# Fitting a minibinder to a charged face of an AraC/XylS-type protein

How does a small helical protein grip a surface where positive charges, negative charges and greasy side chains lie close together? Any polar group it covers gives up water and needs a new partner in return. That is the problem posed by our target, an HTH araC/xylS-type domain-containing protein from Gammaproteobacteria.

The target sequence: MNKLTEVLLVELIRMNFGQRDDTALLRALADKHIAKALQLMHDNPAKAWSLDTLASEVGMSRAGFAKRFKQRVEYSMFDYLTQLRLQRAQALLEDTELPLYEIASRVGYASDLAFTRTFKKRLGFTPTAYRKTVREKHAQGR

The starting minibinder, 86 residues long: GSIERELQEFVEELVEKLFKRSGLSRRRRRRLRRRLIELAEKVKRAAIRRLRRAIRDGDMSEEEAIDRLFDAVAAAILRRVRREAR

A model of the two together, with the target as the first chain:
Amino acid sequence: MNKLTEVLLVELIRMNFGQRDDTALLRALADKHIAKALQLMHDNPAKAWSLDTLASEVGMSRAGFAKRFKQRVEYSMFDYLTQLRLQRAQALLEDTELPLYEIASRVGYASDLAFTRTFKKRLGFTPTAYRKTVREKHAQGR
Amino acid sequence: GSIERELQEFVEELVEKLFKRSGLSRRRRRRLRRRLIELAEKVKRAAIRRLRRAIRDGDMSEEEAIDRLFDAVAAAILRRVRREAR
Repeated sequence: MNKLTEVLLVELIRMNFGQRDDTALLRALADKHIAKALQLMHDNPAKAWSLDTLASEVGMSRAGFAKRFKQRVEYSMFDYLTQLRLQRAQALLEDTELPLYEIASRVGYASDLAFTRTFKKRLGFTPTAYRKTVREKHAQGR
Repeated sequence: GSIERELQEFVEELVEKLFKRSGLSRRRRRRLRRRLIELAEKVKRAAIRRLRRAIRDGDMSEEEAIDRLFDAVAAAILRRVRREAR
């Protein structure tokens, strides 16, 4: 992996860690198995990742991987994946005119209704409301 | 409890949304609706046991398990409606 790719990956992971301090991020990235798992998830967030598939990719048992991931990242693998998918969906809502069913598919949801439910539950507003707010701010800022 | 009621309402809303987009007749919609409700119950039962184990083992939060339950039921319904609409 070249230096530019590594820098981009670290920045994408930092964004998904949100308001957490850099100490937690550095702990996660210092663990080579967990860092590889994070890279795999960030490279393809739509893939139907499971504890079994990620553990296999990084050469760990399922139970060992689940425990270490949660210890280093401070989210379960599934909660982290959901946050990652929603961050990617926000970017698509901001940067494209794609309909919701297409965005849902691109970030790994089978249906736009299920995507909308999770998006609203986790972020507090619907994808449509989010997009409208971002578009209104963009129009005003021009 | 309230999650089961929420899931039932979600299934009804999803089915109505998919029927509006389909070319199915009113008679086919009534017949398929009953089968989709039965399918949703089967998928729910299969998923709940698996998801409860994941929560107990610390592999998944309760909030994530509920989200995955809704997604699993939605995926099953979508596949069935697409097959019936062909």

All the structures and outcomes here are a model's predictions, and none comes from an experiment.

At the start, the binder's first helix lies against target L113 and A114, a loop reaches target R62, F78 and D79, and the third helix offers acidic side chains to target R117, K121 and R122. Mutations are always in the binder, and each mutant is compared with the current lead, initially this design.

## 1. E6S and R21Q

Do E6S and R21Q leave binding unchanged? No, predicted binding goes down. In the first helix, E6 forms a salt bridge with target R117, which the short, neutral serine cannot replace. Position 21 has no lasting target contact before or after, so the lost bridge is the likelier cause, though the pair does not isolate it.

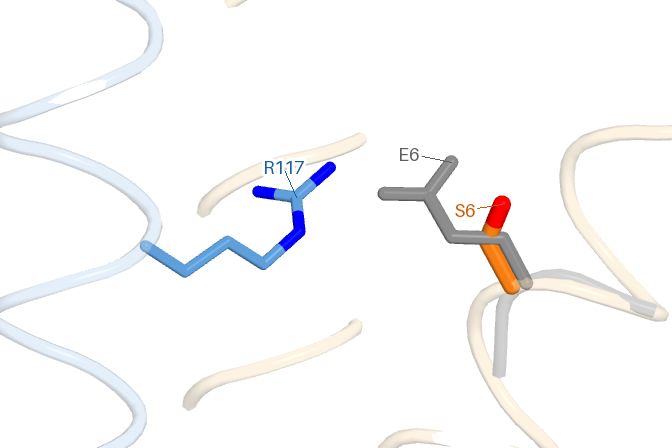
E6S beside target R117, with the old side chain gray, the new one orange and target residues blue. These views use one predicted model apiece and draw its polar contacts as dashes; only those that persist from model to model count as bonds in the text.

## 2. D57R, E64T and D71N

Can you tell me whether binding gets worse or better with D57R, E64T and D71N? Better, the model predicts. In the third helix, E64 holds a negative charge near target D79. Threonine removes that charge and hydrogen-bonds to target D79 and R122, still resting on F78. N71 keeps the aspartate's bond to the backbone of target A110, adds one to G108 and lies against Y109.

R57, in the second helix, comes close to the like charge of target R62, while the binder's loop gains backbone hydrogen bonds to target K70 and S76. We cannot yet divide the credit, and all three mutations go forward.

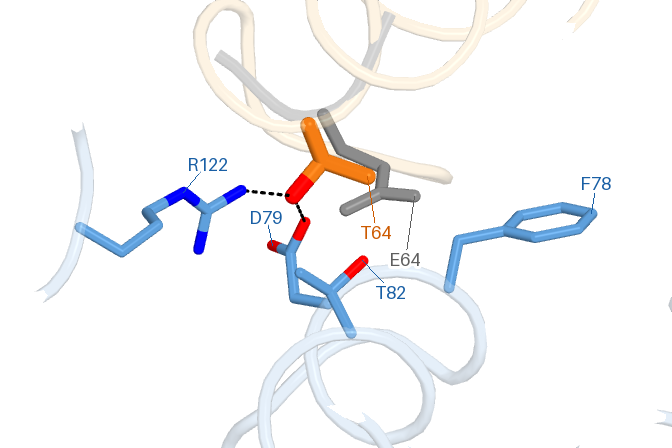
E64T among target F78, D79, T82 and R122.

## 3. E6P

Does the E6P mutant retain less affinity than the current lead? Yes, it is predicted to retain far less. The bridge to target R117 disappears again, and proline, lacking a backbone amide hydrogen, may also distort the first helix.

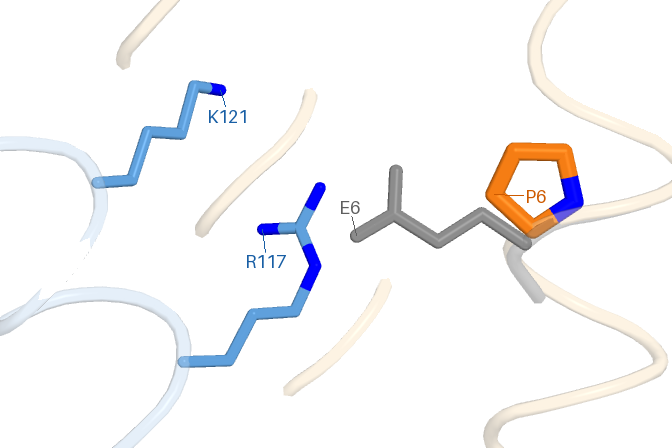
E6P with target R117 and K121.

## 4. E6F, E63Q and R68E

Is binding unchanged by E6F, E63Q and R68E? No, computed binding falls sharply. The original residues bridge to target R117, bridge to R122 and lean on F78, respectively. The mutant cannot be placed reliably on the target, so we cannot say which loss matters most.

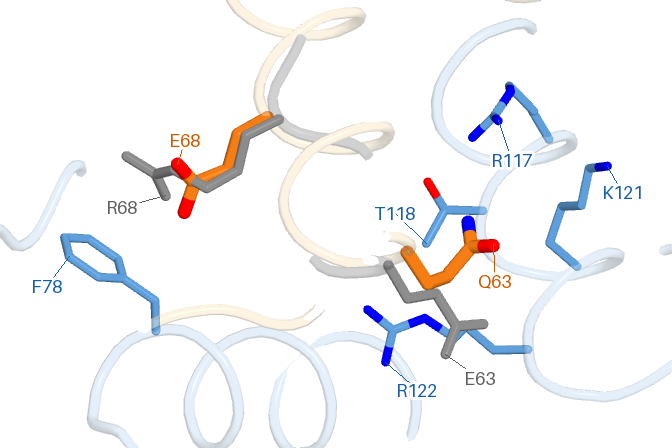
E63Q and R68E laid onto the earlier design's pose, near target F78, R117, K121 and R122.

## 5. T64E

Does binding get worse or better with T64E? Worse, by prediction. This reversal isolates one of our earlier mutations. Glutamate recovers a hydrogen bond to target T82 and a salt bridge to R122, but returns its charge to the vicinity of target D79, which loses a backbone hydrogen bond with binder S61. Repulsion between the acids plausibly outweighs the gains.

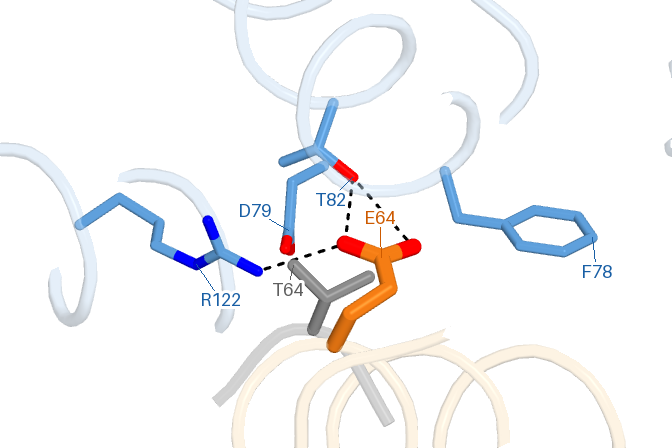
T64E among target F78, D79, T82 and R122.

## 6. L14I, R57F and T64P

Does a mutant with L14I, R57F and T64P hold less affinity? Yes, much less in the model, which finds no dependable pose. The changes affect L14's packing against target L113, the charge near target R62, and T64's hydrogen bonds. Proline in the third helix is a reasonable suspect, but it does not come alone.

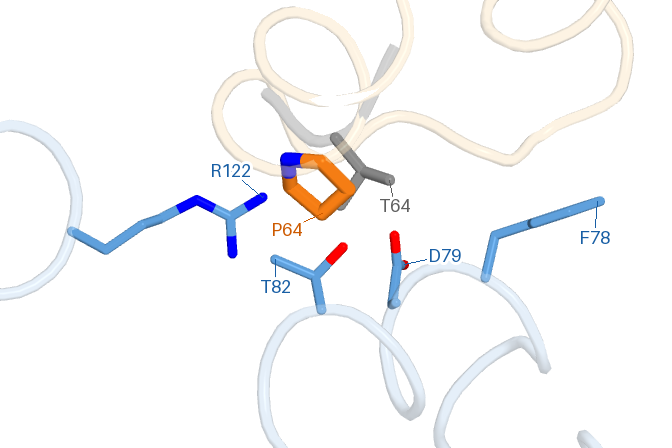
T64P laid onto the earlier design's pose, with target F78, D79, T82 and R122.

## 7. R68I

Does R68I leave binding where it is? No, predicted binding drops steeply. R68 reaches from the third helix to lie against target F78, and with isoleucine no convincing complex emerges. A greasy residue might seem suited to an aromatic neighbour, but one that branches so near the backbone may fit poorly here.

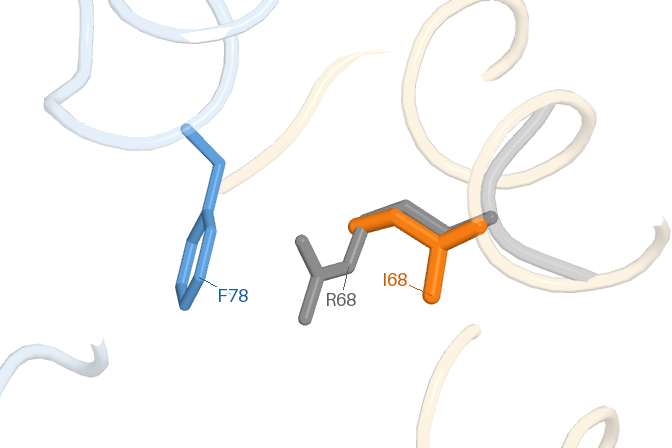
R68I laid onto the earlier design's pose, beside target F78.

## 8. K17S and R68N

Which way does binding go with K17S and R68N? Up, the model expects, and both join the current lead. In the first helix, S17 gives up lysine's salt bridge with target D112, while N68 only grazes target F78. The contacts do not explain the gain, but they suggest that neither old interaction is essential.

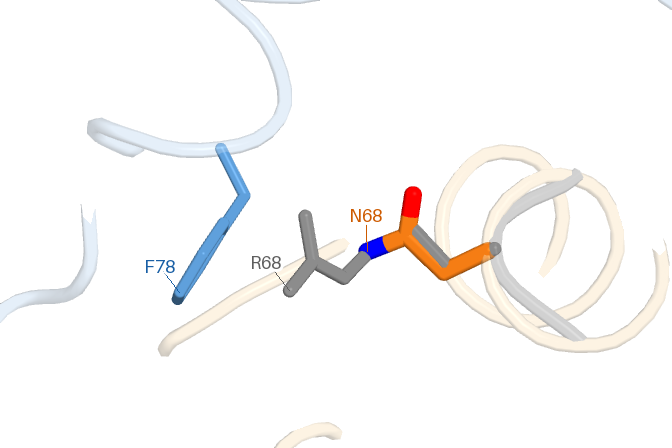
R68N beside target F78.

## 9. E13Y

Does E13Y retain less affinity than the current lead? Yes, its predicted affinity is lower. Glutamate and tyrosine both rest against target L113 from the first helix, so the contacts offer no clear reason. A ring beside a leucine is no guarantee of better packing.

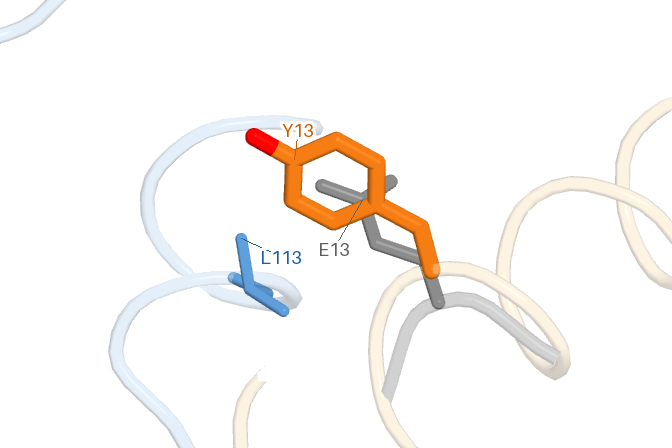
E13Y beside target L113.

## 10. A74Y

Does A74Y leave binding unchanged? No, modelled binding is far weaker. This third-helix alanine just brushes target A110, S111 and A114, and the tyrosine mutant has no reliable placement. Probably there is too little room for a ring.

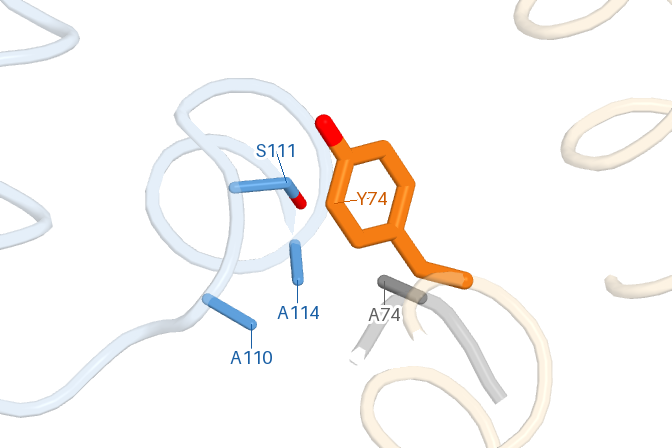
A74Y with target A110, S111 and A114.

## 11. E63Q and N71Y

Can you say whether E63Q with N71Y makes binding worse or better? Much worse, by prediction, with no trustworthy pose. Glutamine removes the charge paired with target R122, and tyrosine replaces a compact amide bonded to the target backbone at G108 and A110. Either could be responsible.

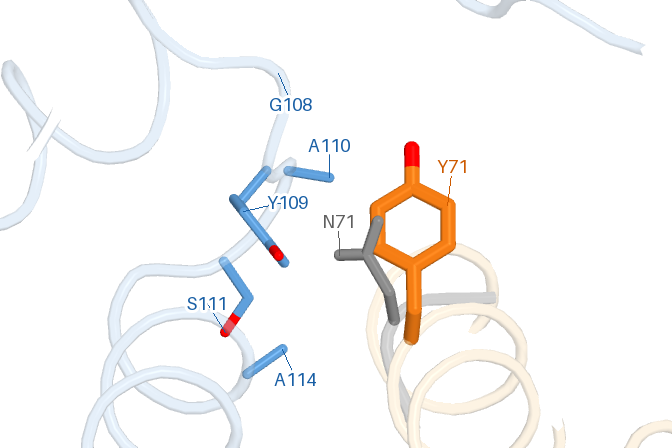
N71Y with target G108, Y109, A110, S111 and A114.

## 12. L14Q

Does the L14Q mutant retain less affinity? No, it is predicted to hold more, and it becomes the current lead. Like leucine, glutamine lies against target L113, but its amide also hydrogen-bonds to target S111. That bond apparently outweighs the lost packing between binder L78 and target A110, as might happen where a greasy patch meets a polar rim.

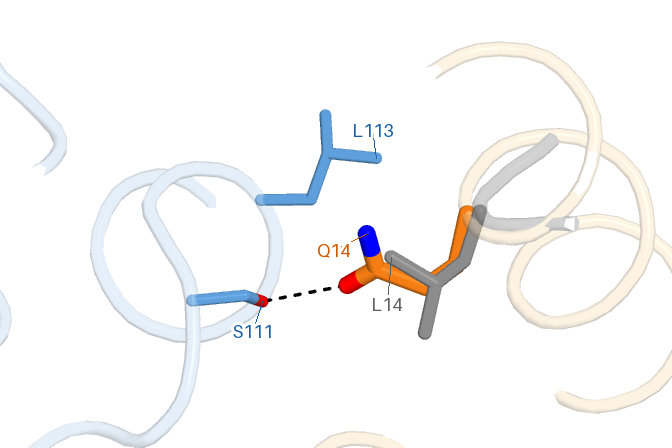
L14Q with target S111 and L113.

## 13. T64V and F70Q

Does binding stay the same with T64V and F70Q? No, predicted binding falls a long way. Valine sits against target F78 and D79 but lacks threonine's hydrogen-bonding hydroxyl. Farther along the third helix, F70 lies against target R117, which glutamine hardly reaches.

Target R117 also trades its bridge with binder D67 for one with binder E13, and binder S61 loses its backbone bond to target D79. Some new packing appears elsewhere, seemingly too little to compensate, and neither mutation can be blamed alone.

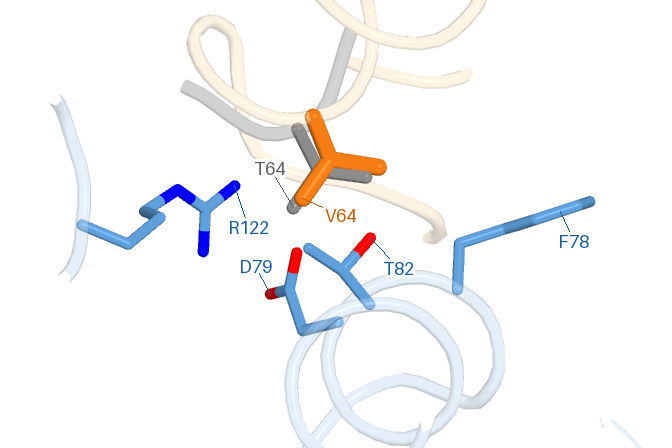
T64V among target F78, D79, T82 and R122.

## 14. F10I

Is binding worse or better with F10I? Far worse, the model says. The first-helix phenylalanine covers target L113 and A114. Isoleucine meets target L113 and R117 instead, and binder Q14 loses its bond to target S111. The ring may therefore help seat the helix for its neighbours.

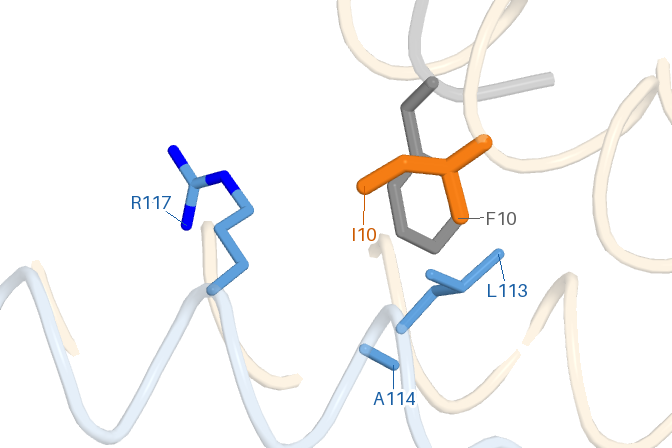
F10I with target L113, A114 and R117.

## 15. E6P, F70H and A75L

Is less affinity left after E6P, F70H and A75L? Yes, far less is predicted, and the pose becomes uncertain. E6 and F70 both engage target R117, while A75, in the third helix, lightly touches target A110. E6P has already done badly alone, so we learn little about its companions.

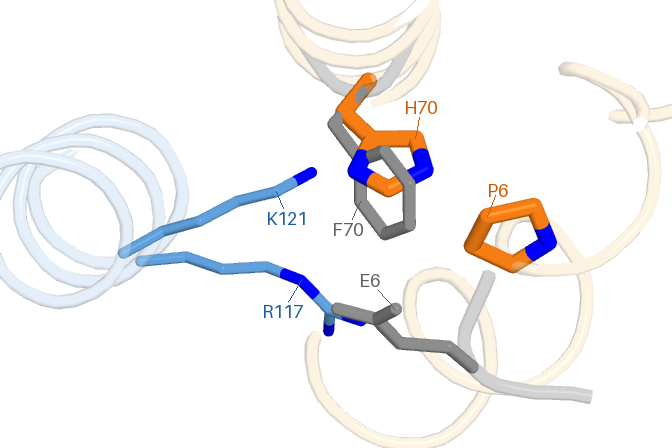
E6P and F70H with target R117 and K121.

## 16. E63A

Does E63A leave binding unchanged? No, computed binding plunges. E63, early in the third helix, both lies along target R122 and pairs with its charge, and the alanine mutant finds no secure pose. This single mutation suggests that the pairing is an anchor.

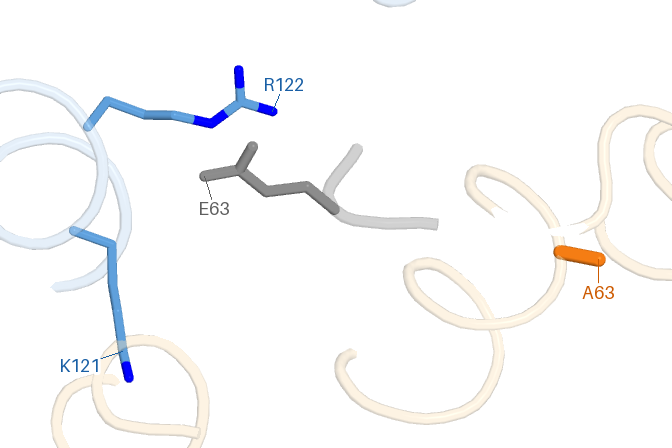
E63A laid onto the earlier design's pose, with target K121 and R122.

## 17. E6H and E63Q

Would you expect worse or better binding from E6H and E63Q? The prediction is much worse, without a credible complex. Both replacements are polar, but neither offers target R117 or R122 a negative charge. Polarity alone seems insufficient, at one position or both.

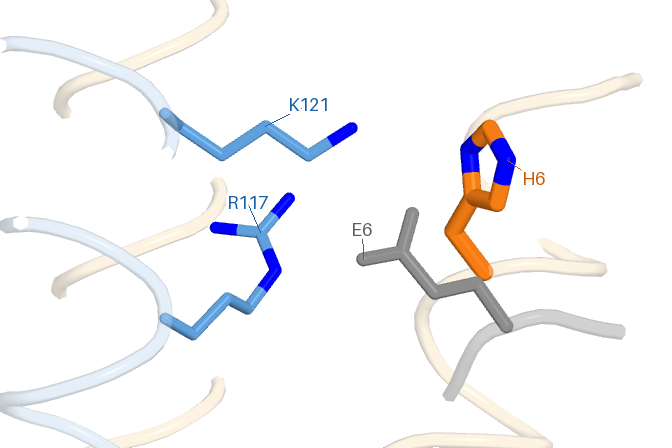
E6H laid onto the earlier design's pose, with target R117 and K121.

## 18. E13Q

Does E13Q retain less affinity than the current lead? No, predicted affinity is about the same, and the lead keeps E13. Glutamate rests against target L113, whereas glutamine only skims it. Neither the charge nor close packing seems necessary here, so tyrosine's earlier cost may reflect its bulk.

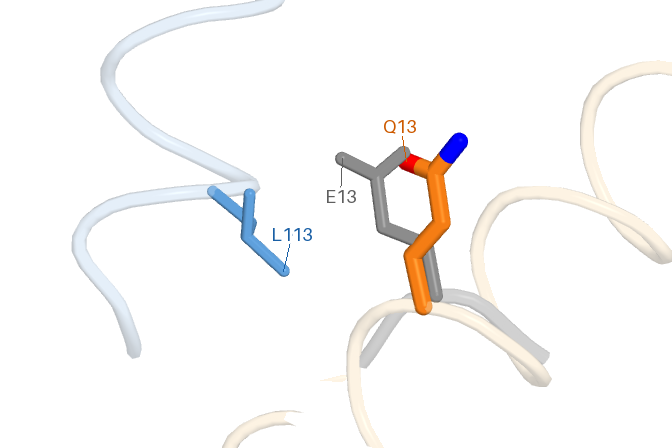
E13Q beside target L113.

## What this target wants

The best design is mutant 12, which carries L14Q, K17S, D57R, E64T, R68N and D71N and is predicted to bind far better than the start.

Its sequence: GSIERELQEFVEEQVESLFKRSGLSRRRRRRLRRRLIELAEKVKRAAIRRLRRAIRRGDMSEETAIDNLFNAVAAAILRRVRREAR

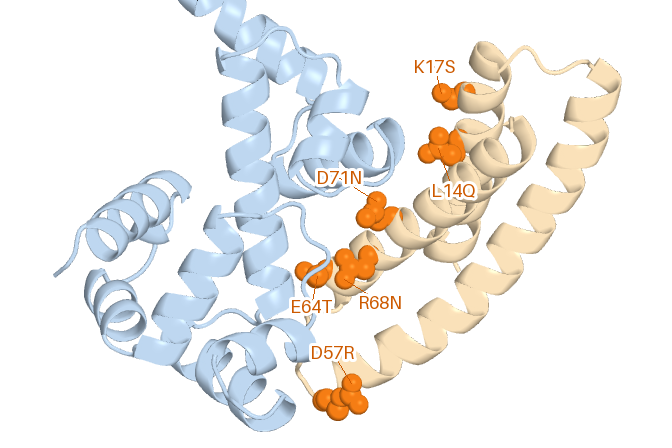
The final complex, with the target pale blue, the binder pale orange and side chains that differ from the start as orange spheres.

The predictions favor acids facing the target's arginines: binder E63 at R122 and, less cleanly shown, E6 at R117. Binder D67 bridges both but is untested. Beside target D79, they prefer a neutral hydrogen-bonding threonine at binder position 64.

Around target L113, they favor an aromatic ring at binder position 10 and a glutamine at 14 that both packs and hydrogen-bonds. Binder F70 against target R117, N71 against the target's loop backbone and a small polar N68 also appear suitable, though only combined mutations support them.

The predictions argue against an acid at binder position 64, isoleucine at 10 or 68, bulky rings at 13 or 74, and proline within the contacting helices.